# Antibody side chains at the surface of a bacterial RPN8/RPN11 protein

A phenylalanine on a strand, with a proline beside it, was the most distinctive residue of this site: a nonpolar landmark near helices rich in charged and polar side chains. The target was a Bacillales protein annotated as proteasome lid subunit RPN8/RPN11, with a Jab1/MPN metalloenzyme (JAMM) motif.

Target sequence: MGDAGRHNPLTGALDLTFDQHVFKTMIQHCLESRPLEACGLLSGKNDQGATTIFPMINILQKPDRFEMDPKQIREVLQHIKSKSNKLVGIYHSHPTAPPYPSKIDVAYANYPEVVYIIVSLMKPVPEVRCFRIVNHRIIPIQHRVM

Starting antibody Fv: VH: QVQLQESGPGLVKPSETLSLTCTVSGFSRYGLVIHWVRQAPGKGLEWLGVINYNGNTWYNTPFTSRLTISVDTSKNQFSLKLSSVTAADTAVYYCARKFQQAFLHWGQGTLVTVSS VL: EIVLTQSPDFQSVTPKEKVTITCRASQSVISNLHWYQQKPDQSPKLLIKHRSIRASGIPSRFSGSGSGTDFTLTINSLEAEDAATYYCQQTHEIPTTFGQGTKLEIK

A model of the two together, with the target as the first chain:
Amino acid sequence: MGDAGRHNPLTGALDLTFDQHVFKTMIQHCLESRPLEACGLLSGKNDQGATTIFPMINILQKPDRFEMDPKQIREVLQHIKSKSNKLVGIYHSHPTAPPYPSKIDVAYANYPEVVYIIVSLMKPVPEVRCFRIVNHRIIPIQHRVM
Amino acid sequence: QVQLQESGPGLVKPSETLSLTCTVSGFSRYGLVIHWVRQAPGKGLEWLGVINYNGNTWYNTPFTSRLTISVDTSKNQFSLKLSSVTAADTAVYYCARKFQQAFLHWGQGTLVTVSS
Amino acid sequence: EIVLTQSPDFQSVTPKEKVTITCRASQSVISNLHWYQQKPDQSPKLLIKHRSIRASGIPSRFSGSGSGTDFTLTINSLEAEDAATYYCQQTHEIPTTFGQGTKLEIK
């Protein structure tokens, strides 16, 4: 951790806080997309709070992979910027796998500054875990729902 | 194929409770998320609320005090109860399943008339 | 809540003509706008999802376009079977809302 620690993700292992309606909407979207993987974007005023959710189309239509439409991504990012907000998180679901990043998830993680949220639907009650993925390293992030 | 079927009485008296059932077939009970939508005669579509198989619900604001949506996962059945009905609640009631952001699967709808 | 306003409310059209129906949102829905067709005594049928993606089995004469607050459903060569009421819907935020509908009749 060479960078003064003040911006270090590991020393700032802060919770990701979801607004309750954001969390509920994320879970609903993931459930409604079964058997396919769902995906989407989360935004807020700062990098620790998810206050807005943008469910996205999984253009691969696969149960074990996802890819978001680049045009939709650009439109959503422009919208987030127009509200003076930040991209805070990227979520996707694992319909039949645990809530942990797969090898493919790690390989395609291109946003080290955002939180990756994985919603596992393997068990009857959805399980949610959050991570940062930096240089192929998986760093657990705690979360709260408010 | 996913199929949804609404059932319930066609006539309900004012001030009583409207009670409907949506039966879902062709889909695993895991991940079932059912929306309720109604349409008054000659009018447009109005979203009422949603429930998942865990029983978690969200109701449209005008209905929060009168609407109850519930699920019996052993029978893949979803129920809607609307209390204290008036003539304004006369409508065709649909259950629907959202897929990829849009309502892909709809029941046939059932007309409920509120009349003395 | 996001209000969707369709135009026109009603249109009498000749087969083979191009028909355009518009939907305006009271605030941006980005691309979360869907179109449904409803014939008398039938449930709604999904035509276009997510602004421009045709649902399975929908003829290529139906197309959707737009962004933000202004969206269009186009029927490029109207068939007699297309006589119906058309609704737009937004799923950008809860509560999901529908337009008031556009009724198309055949001359």

All structures and binding effects were computed, and none was measured. Binder residues are labelled heavy or light and numbered sequentially along each chain; unlabelled residues belong to the target. Each step was compared with the parent sequence, the best design up to that point.

## Step 1: heavy F27D and light R51H

The modelled interaction got much weaker. Heavy F27 had grazed R34, while light R51 had formed a salt bridge with E75, close to the like charge of K71. Losing that bridge may have contributed, but the variant could not be placed reliably, so its contacts were unknown.

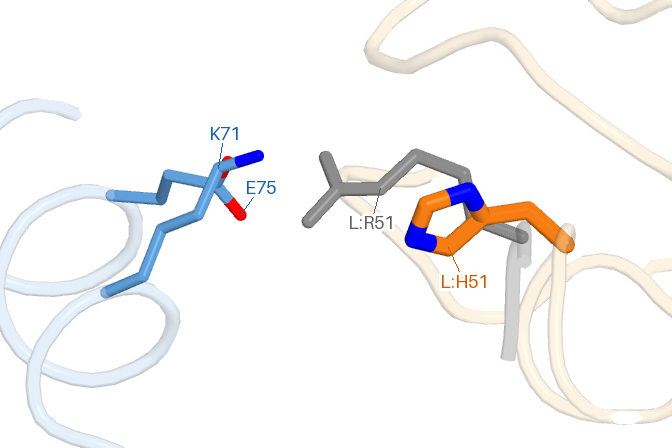
Light R51H beside K71 and E75, with the old side chain gray, the new one orange and target residues blue. Only one of the repeated predictions is pictured each time, with dashes for its possible hydrogen bonds; the discussion ignores those that don't recur across predictions.

## Step 2: heavy Y30R and light N32Y

This variant was far more likely to bind, by the model, and became the parent sequence. Heavy R30 kept the tyrosine's contact with P124 and added a hydrogen bond to the M122 backbone. Light N32 had only brushed P55 and Q72, whereas light Y32 lay against F54 and P55 and hydrogen-bonded to the P55 backbone. Together, these gains apparently outweighed losses in CDR-H3, including the salt bridge from heavy K98 to E32.

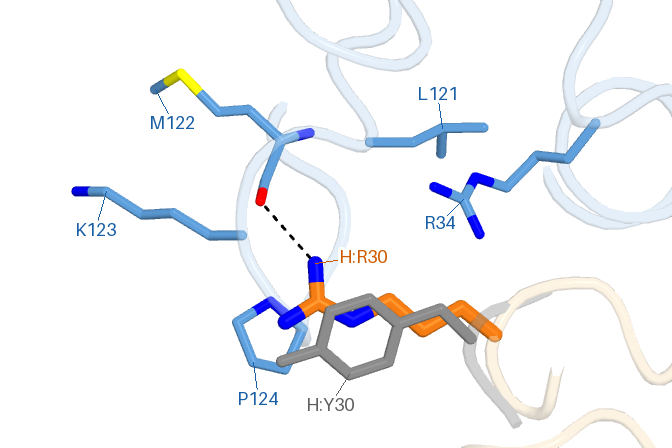
Heavy Y30R with R34 and the stretch from L121 to P124.

## Step 3: heavy S28I, heavy T57V and light I30F

Predicted binding fell sharply, and no dependable pose emerged. Isoleucine could not supply heavy S28's side-chain hydrogen bond to R34, and phenylalanine may have crowded light I30's place against F54, E75 and H79. Heavy T57 had bonded to K24 through its backbone, which valine could in principle still do.

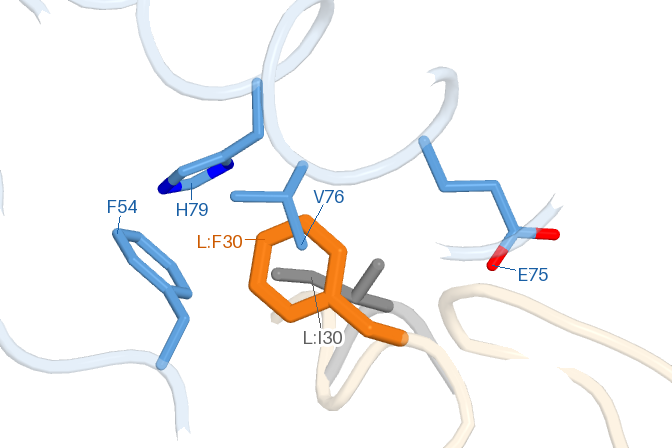
Light I30F among F54, E75, V76 and H79.

## Step 4: light I94S

The modelled interaction got stronger, and the change was kept. Light I94, in CDR-L3, had scarcely reached T25, and serine made no lasting target contact. The contacts did not explain the gain.

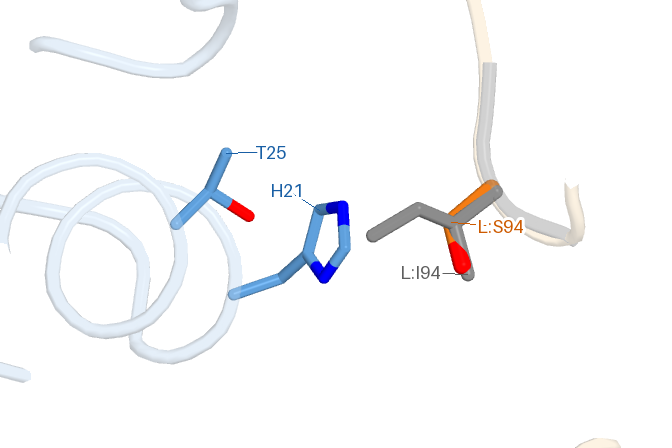
Light I94S near H21 and T25.

## Step 5: heavy N52T

Predicted binding stayed about level, so the parent sequence stood. Both asparagine and threonine rested against L31, suggesting that either small polar side chain suited this CDR-H2 position.

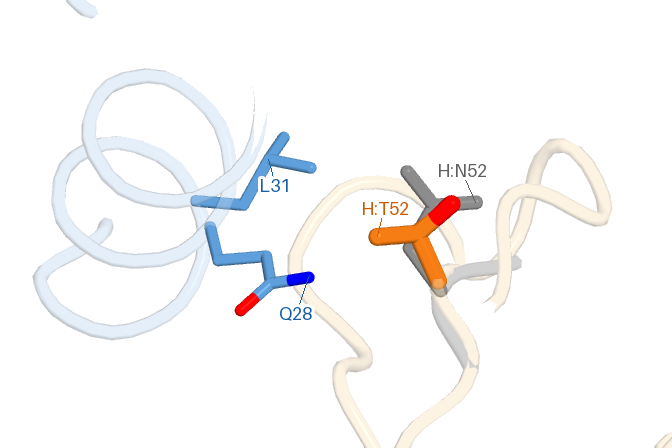
Heavy N52T beside Q28 and L31.

## Step 6: light I30T

By the model, this variant was less likely to bind. Threonine retained isoleucine's contact with H79 but lost F54 and E75, and the bond from heavy S28 to R34 also disappeared. The shorter, more polar side chain probably covered this patch less well.

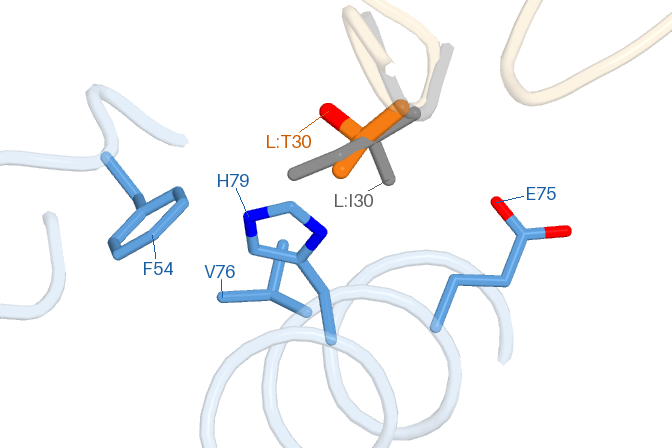
Light I30T with F54, E75, V76 and H79.

## Step 7: heavy G31A, heavy Q101Y and light S28R

The computed interaction weakened greatly. Heavy A31 pressed against R34, which glycine had only skimmed, and heavy Y101 added T25 to the existing P55 contact. Light R28, like the serine, hardly met H79. Heavy S28 lost its bond to R34, but the contacts did not clearly account for so large a drop.

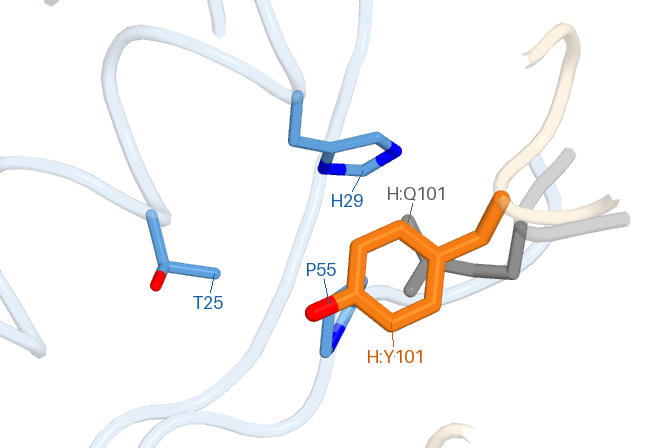
Heavy Q101Y near T25, H29 and P55.

## Step 8: light S31M and light Y32I

Binding became far less likely in the model. Light M31 settled against M56 and Q72, where serine had made only glancing contact with Q72 and E75. Light I32, however, gave up the tyrosine's hold on F54 and P55. That loss was a plausible cause, even though heavy Q101 picked up a bond to the P55 backbone.

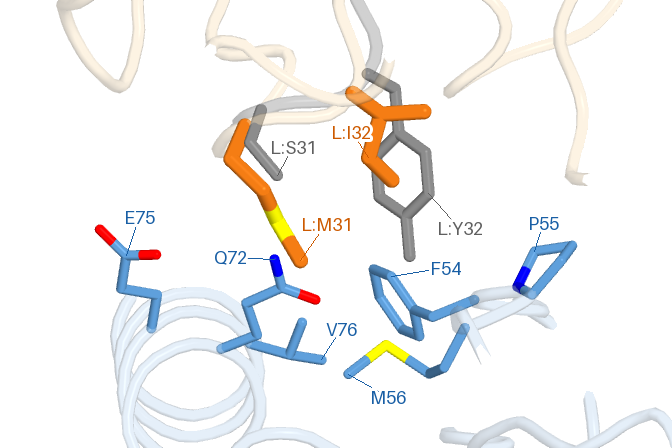
Light S31M and light Y32I with F54, P55, M56, Q72, E75 and V76.

## Step 9: heavy K98A and heavy Q101T

These CDR-H3 changes weakened the modelled interaction. Heavy A98 still touched E32, and heavy T101 kept P55 while bonding to E32 through its own backbone. However, heavy H35 lost its hydrogen bond to E32 and heavy R97 lost its bond to that residue's backbone, probably a poor exchange.

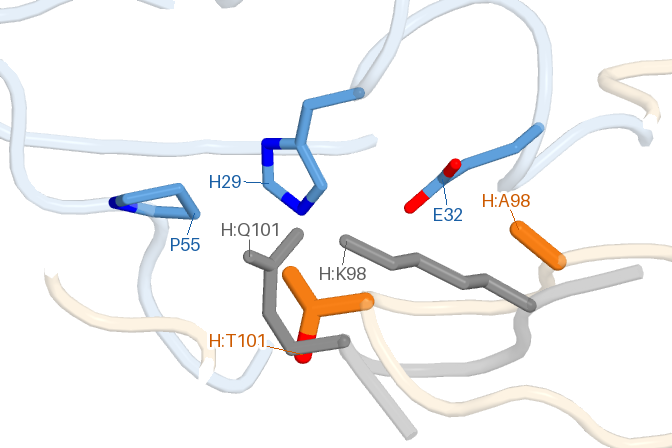
Heavy Q101T and heavy K98A around H29, E32 and P55.

## Step 10: heavy G31S, heavy W58D and heavy Q101G

The prediction hardly moved, and the changes were not kept. Heavy S31 made firmer contact with R34. Heavy D58 gave up tryptophan's packing against H21 and K24 and merely brushed Q28, while heavy G101 let go of P55. Those contacts were perhaps dispensable, or their loss was offset.

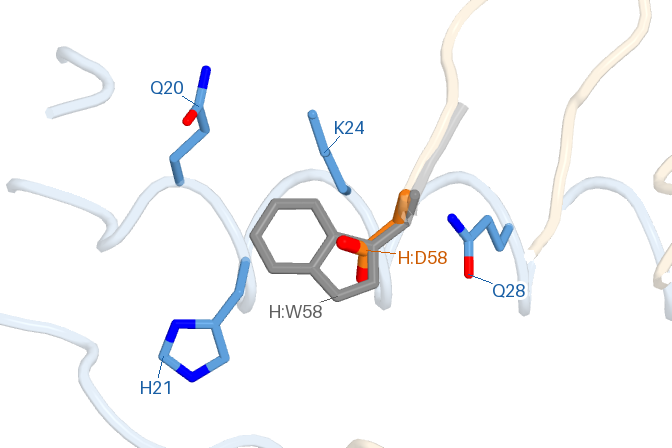
Heavy W58D near Q20, H21, K24 and Q28.

## Step 11: heavy S28E, heavy V50T and light Y32W

The model made this variant less likely to bind. Heavy E28 turned a hydrogen bond with R34 into a salt bridge, and light W32 kept the tyrosine's interactions while reaching M56, Q72 and V76. Meanwhile, heavy T50 lost Q28, and heavy V33 lost L31 and E32. Looser packing along that helix may have outweighed the gains.

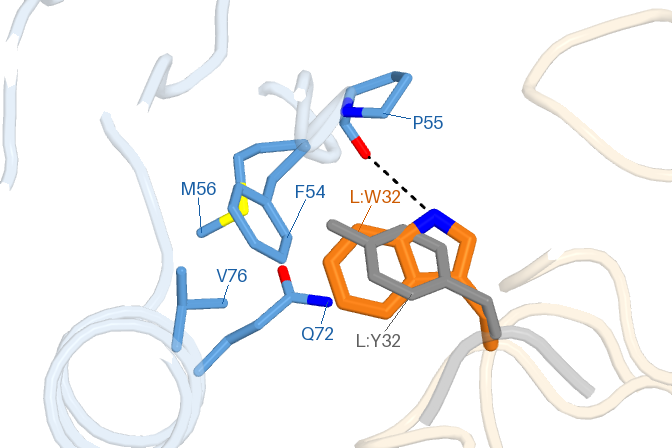
Light Y32W among F54, P55, M56, Q72 and V76.

## Step 12: heavy N54M

Modelled binding was essentially unchanged, as was the parent sequence. Asparagine's hydrogen bond to the P124 backbone gave way to methionine's packing against V125 and P126, apparently an even trade on this loop.

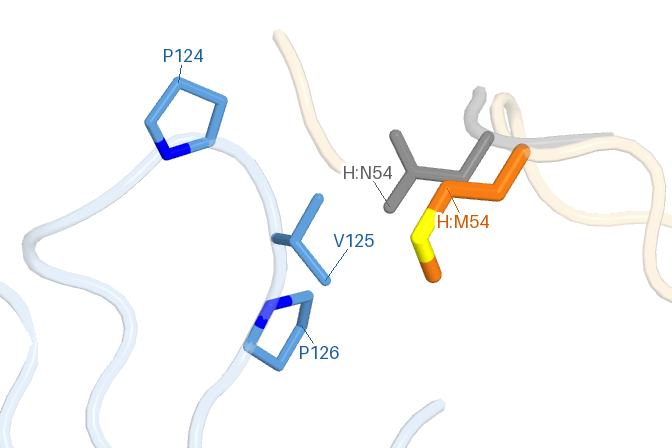
Heavy N54M beside P124, V125 and P126.

## Step 13: heavy K98N, light I30F and light R51Y

The predicted interaction got much weaker, with no trustworthy pose to inspect. The replaced residues had contacted E32, covered F54, E75 and H79, and formed the E75 salt bridge, respectively. Light I30F had also appeared in step 3, which made it a suspect without isolating it.

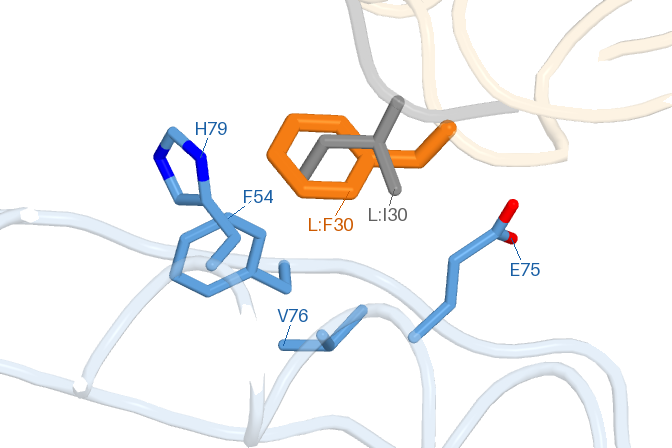
Light I30F shown with F54, E75, V76 and H79.

## Step 14: heavy R30Y, heavy N52T and heavy W58D

The modelled interaction grew stronger, and all three changes entered the parent sequence. Heavy R30 had contacted R34 and P124 and bonded to the M122 backbone; the restored tyrosine only grazed R34. Heavy T52 kept L31, while heavy D58 traded packing against H21 and K24 for faint contact with H21 and Q28. These sparser contacts did not explain the improvement.

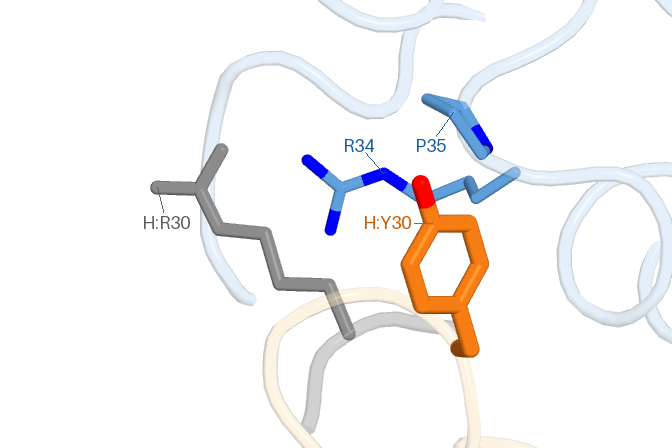
Heavy R30Y near R34 and P35, with the old binder laid onto the new pose.

## Step 15: light R51Y

The variant was about as likely to bind, by the model, and was not adopted. Tyrosine lay against E75 and hydrogen-bonded to both E75 and K71. These contacts, with relief of the repulsion from K71, may have balanced the loss of arginine's salt bridge.

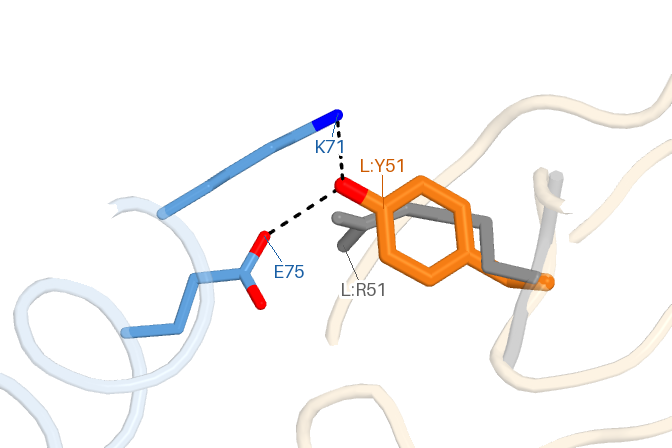
Light R51Y beside K71 and E75.

## Step 16: heavy F99M and light Y32R

Predicted binding weakened. Heavy position 99 stayed marginal, brushing E32 instead of Q61. Light R32 preserved the F54 contact and the P55 backbone bond but no longer lay against the proline. A ring may have suited that surface better, although the two changes were not separated.

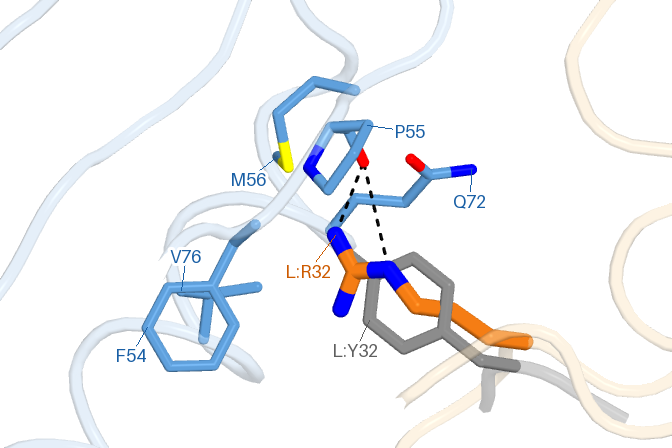
Light Y32R with F54, P55, M56, Q72 and V76.

## The resulting design

The best design came from step 14 and was far more likely to bind than the start, by the model. It carried heavy N52T, heavy W58D, light N32Y and light I94S, and its interface was predicted with confidence.

Final sequence: VH: QVQLQESGPGLVKPSETLSLTCTVSGFSRYGLVIHWVRQAPGKGLEWLGVITYNGNTDYNTPFTSRLTISVDTSKNQFSLKLSSVTAADTAVYYCARKFQQAFLHWGQGTLVTVSS VL: EIVLTQSPDFQSVTPKEKVTITCRASQSVISYLHWYQQKPDQSPKLLIKHRSIRASGIPSRFSGSGSGTDFTLTINSLEAEDAATYYCQQTHESPTTFGQGTKLEIK

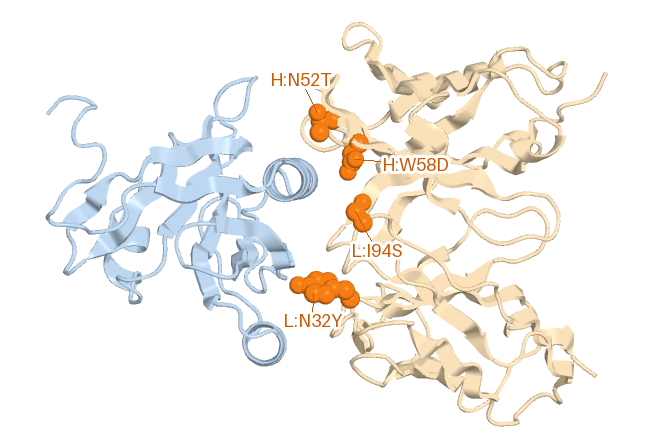
The whole final complex, with the target pale blue, the binder pale orange and side chains that differ from the start as orange spheres.

## What this target wanted from a binder

Around F54 and P55, the predictions favored an aliphatic isoleucine at light 30 and a tyrosine at light 32, which combined ring packing with a backbone hydrogen bond. Every replacement of that tyrosine fared worse, though always alongside other changes. At L31 and E32, the favored designs kept compact packing from heavy V33 and hydrogen bonds from heavy H35 and heavy R97. Serine was preferred to isoleucine at light 94.

The predictions allowed asparagine or threonine at heavy 52, asparagine or methionine at heavy 54, and arginine or tyrosine at light 51, and they did not require tryptophan at heavy 58. They argued against threonine at light 30 and, less directly, against phenylalanine there or changes that disturbed the contacts around E32. Added contacts alone did not reliably mean stronger predicted binding.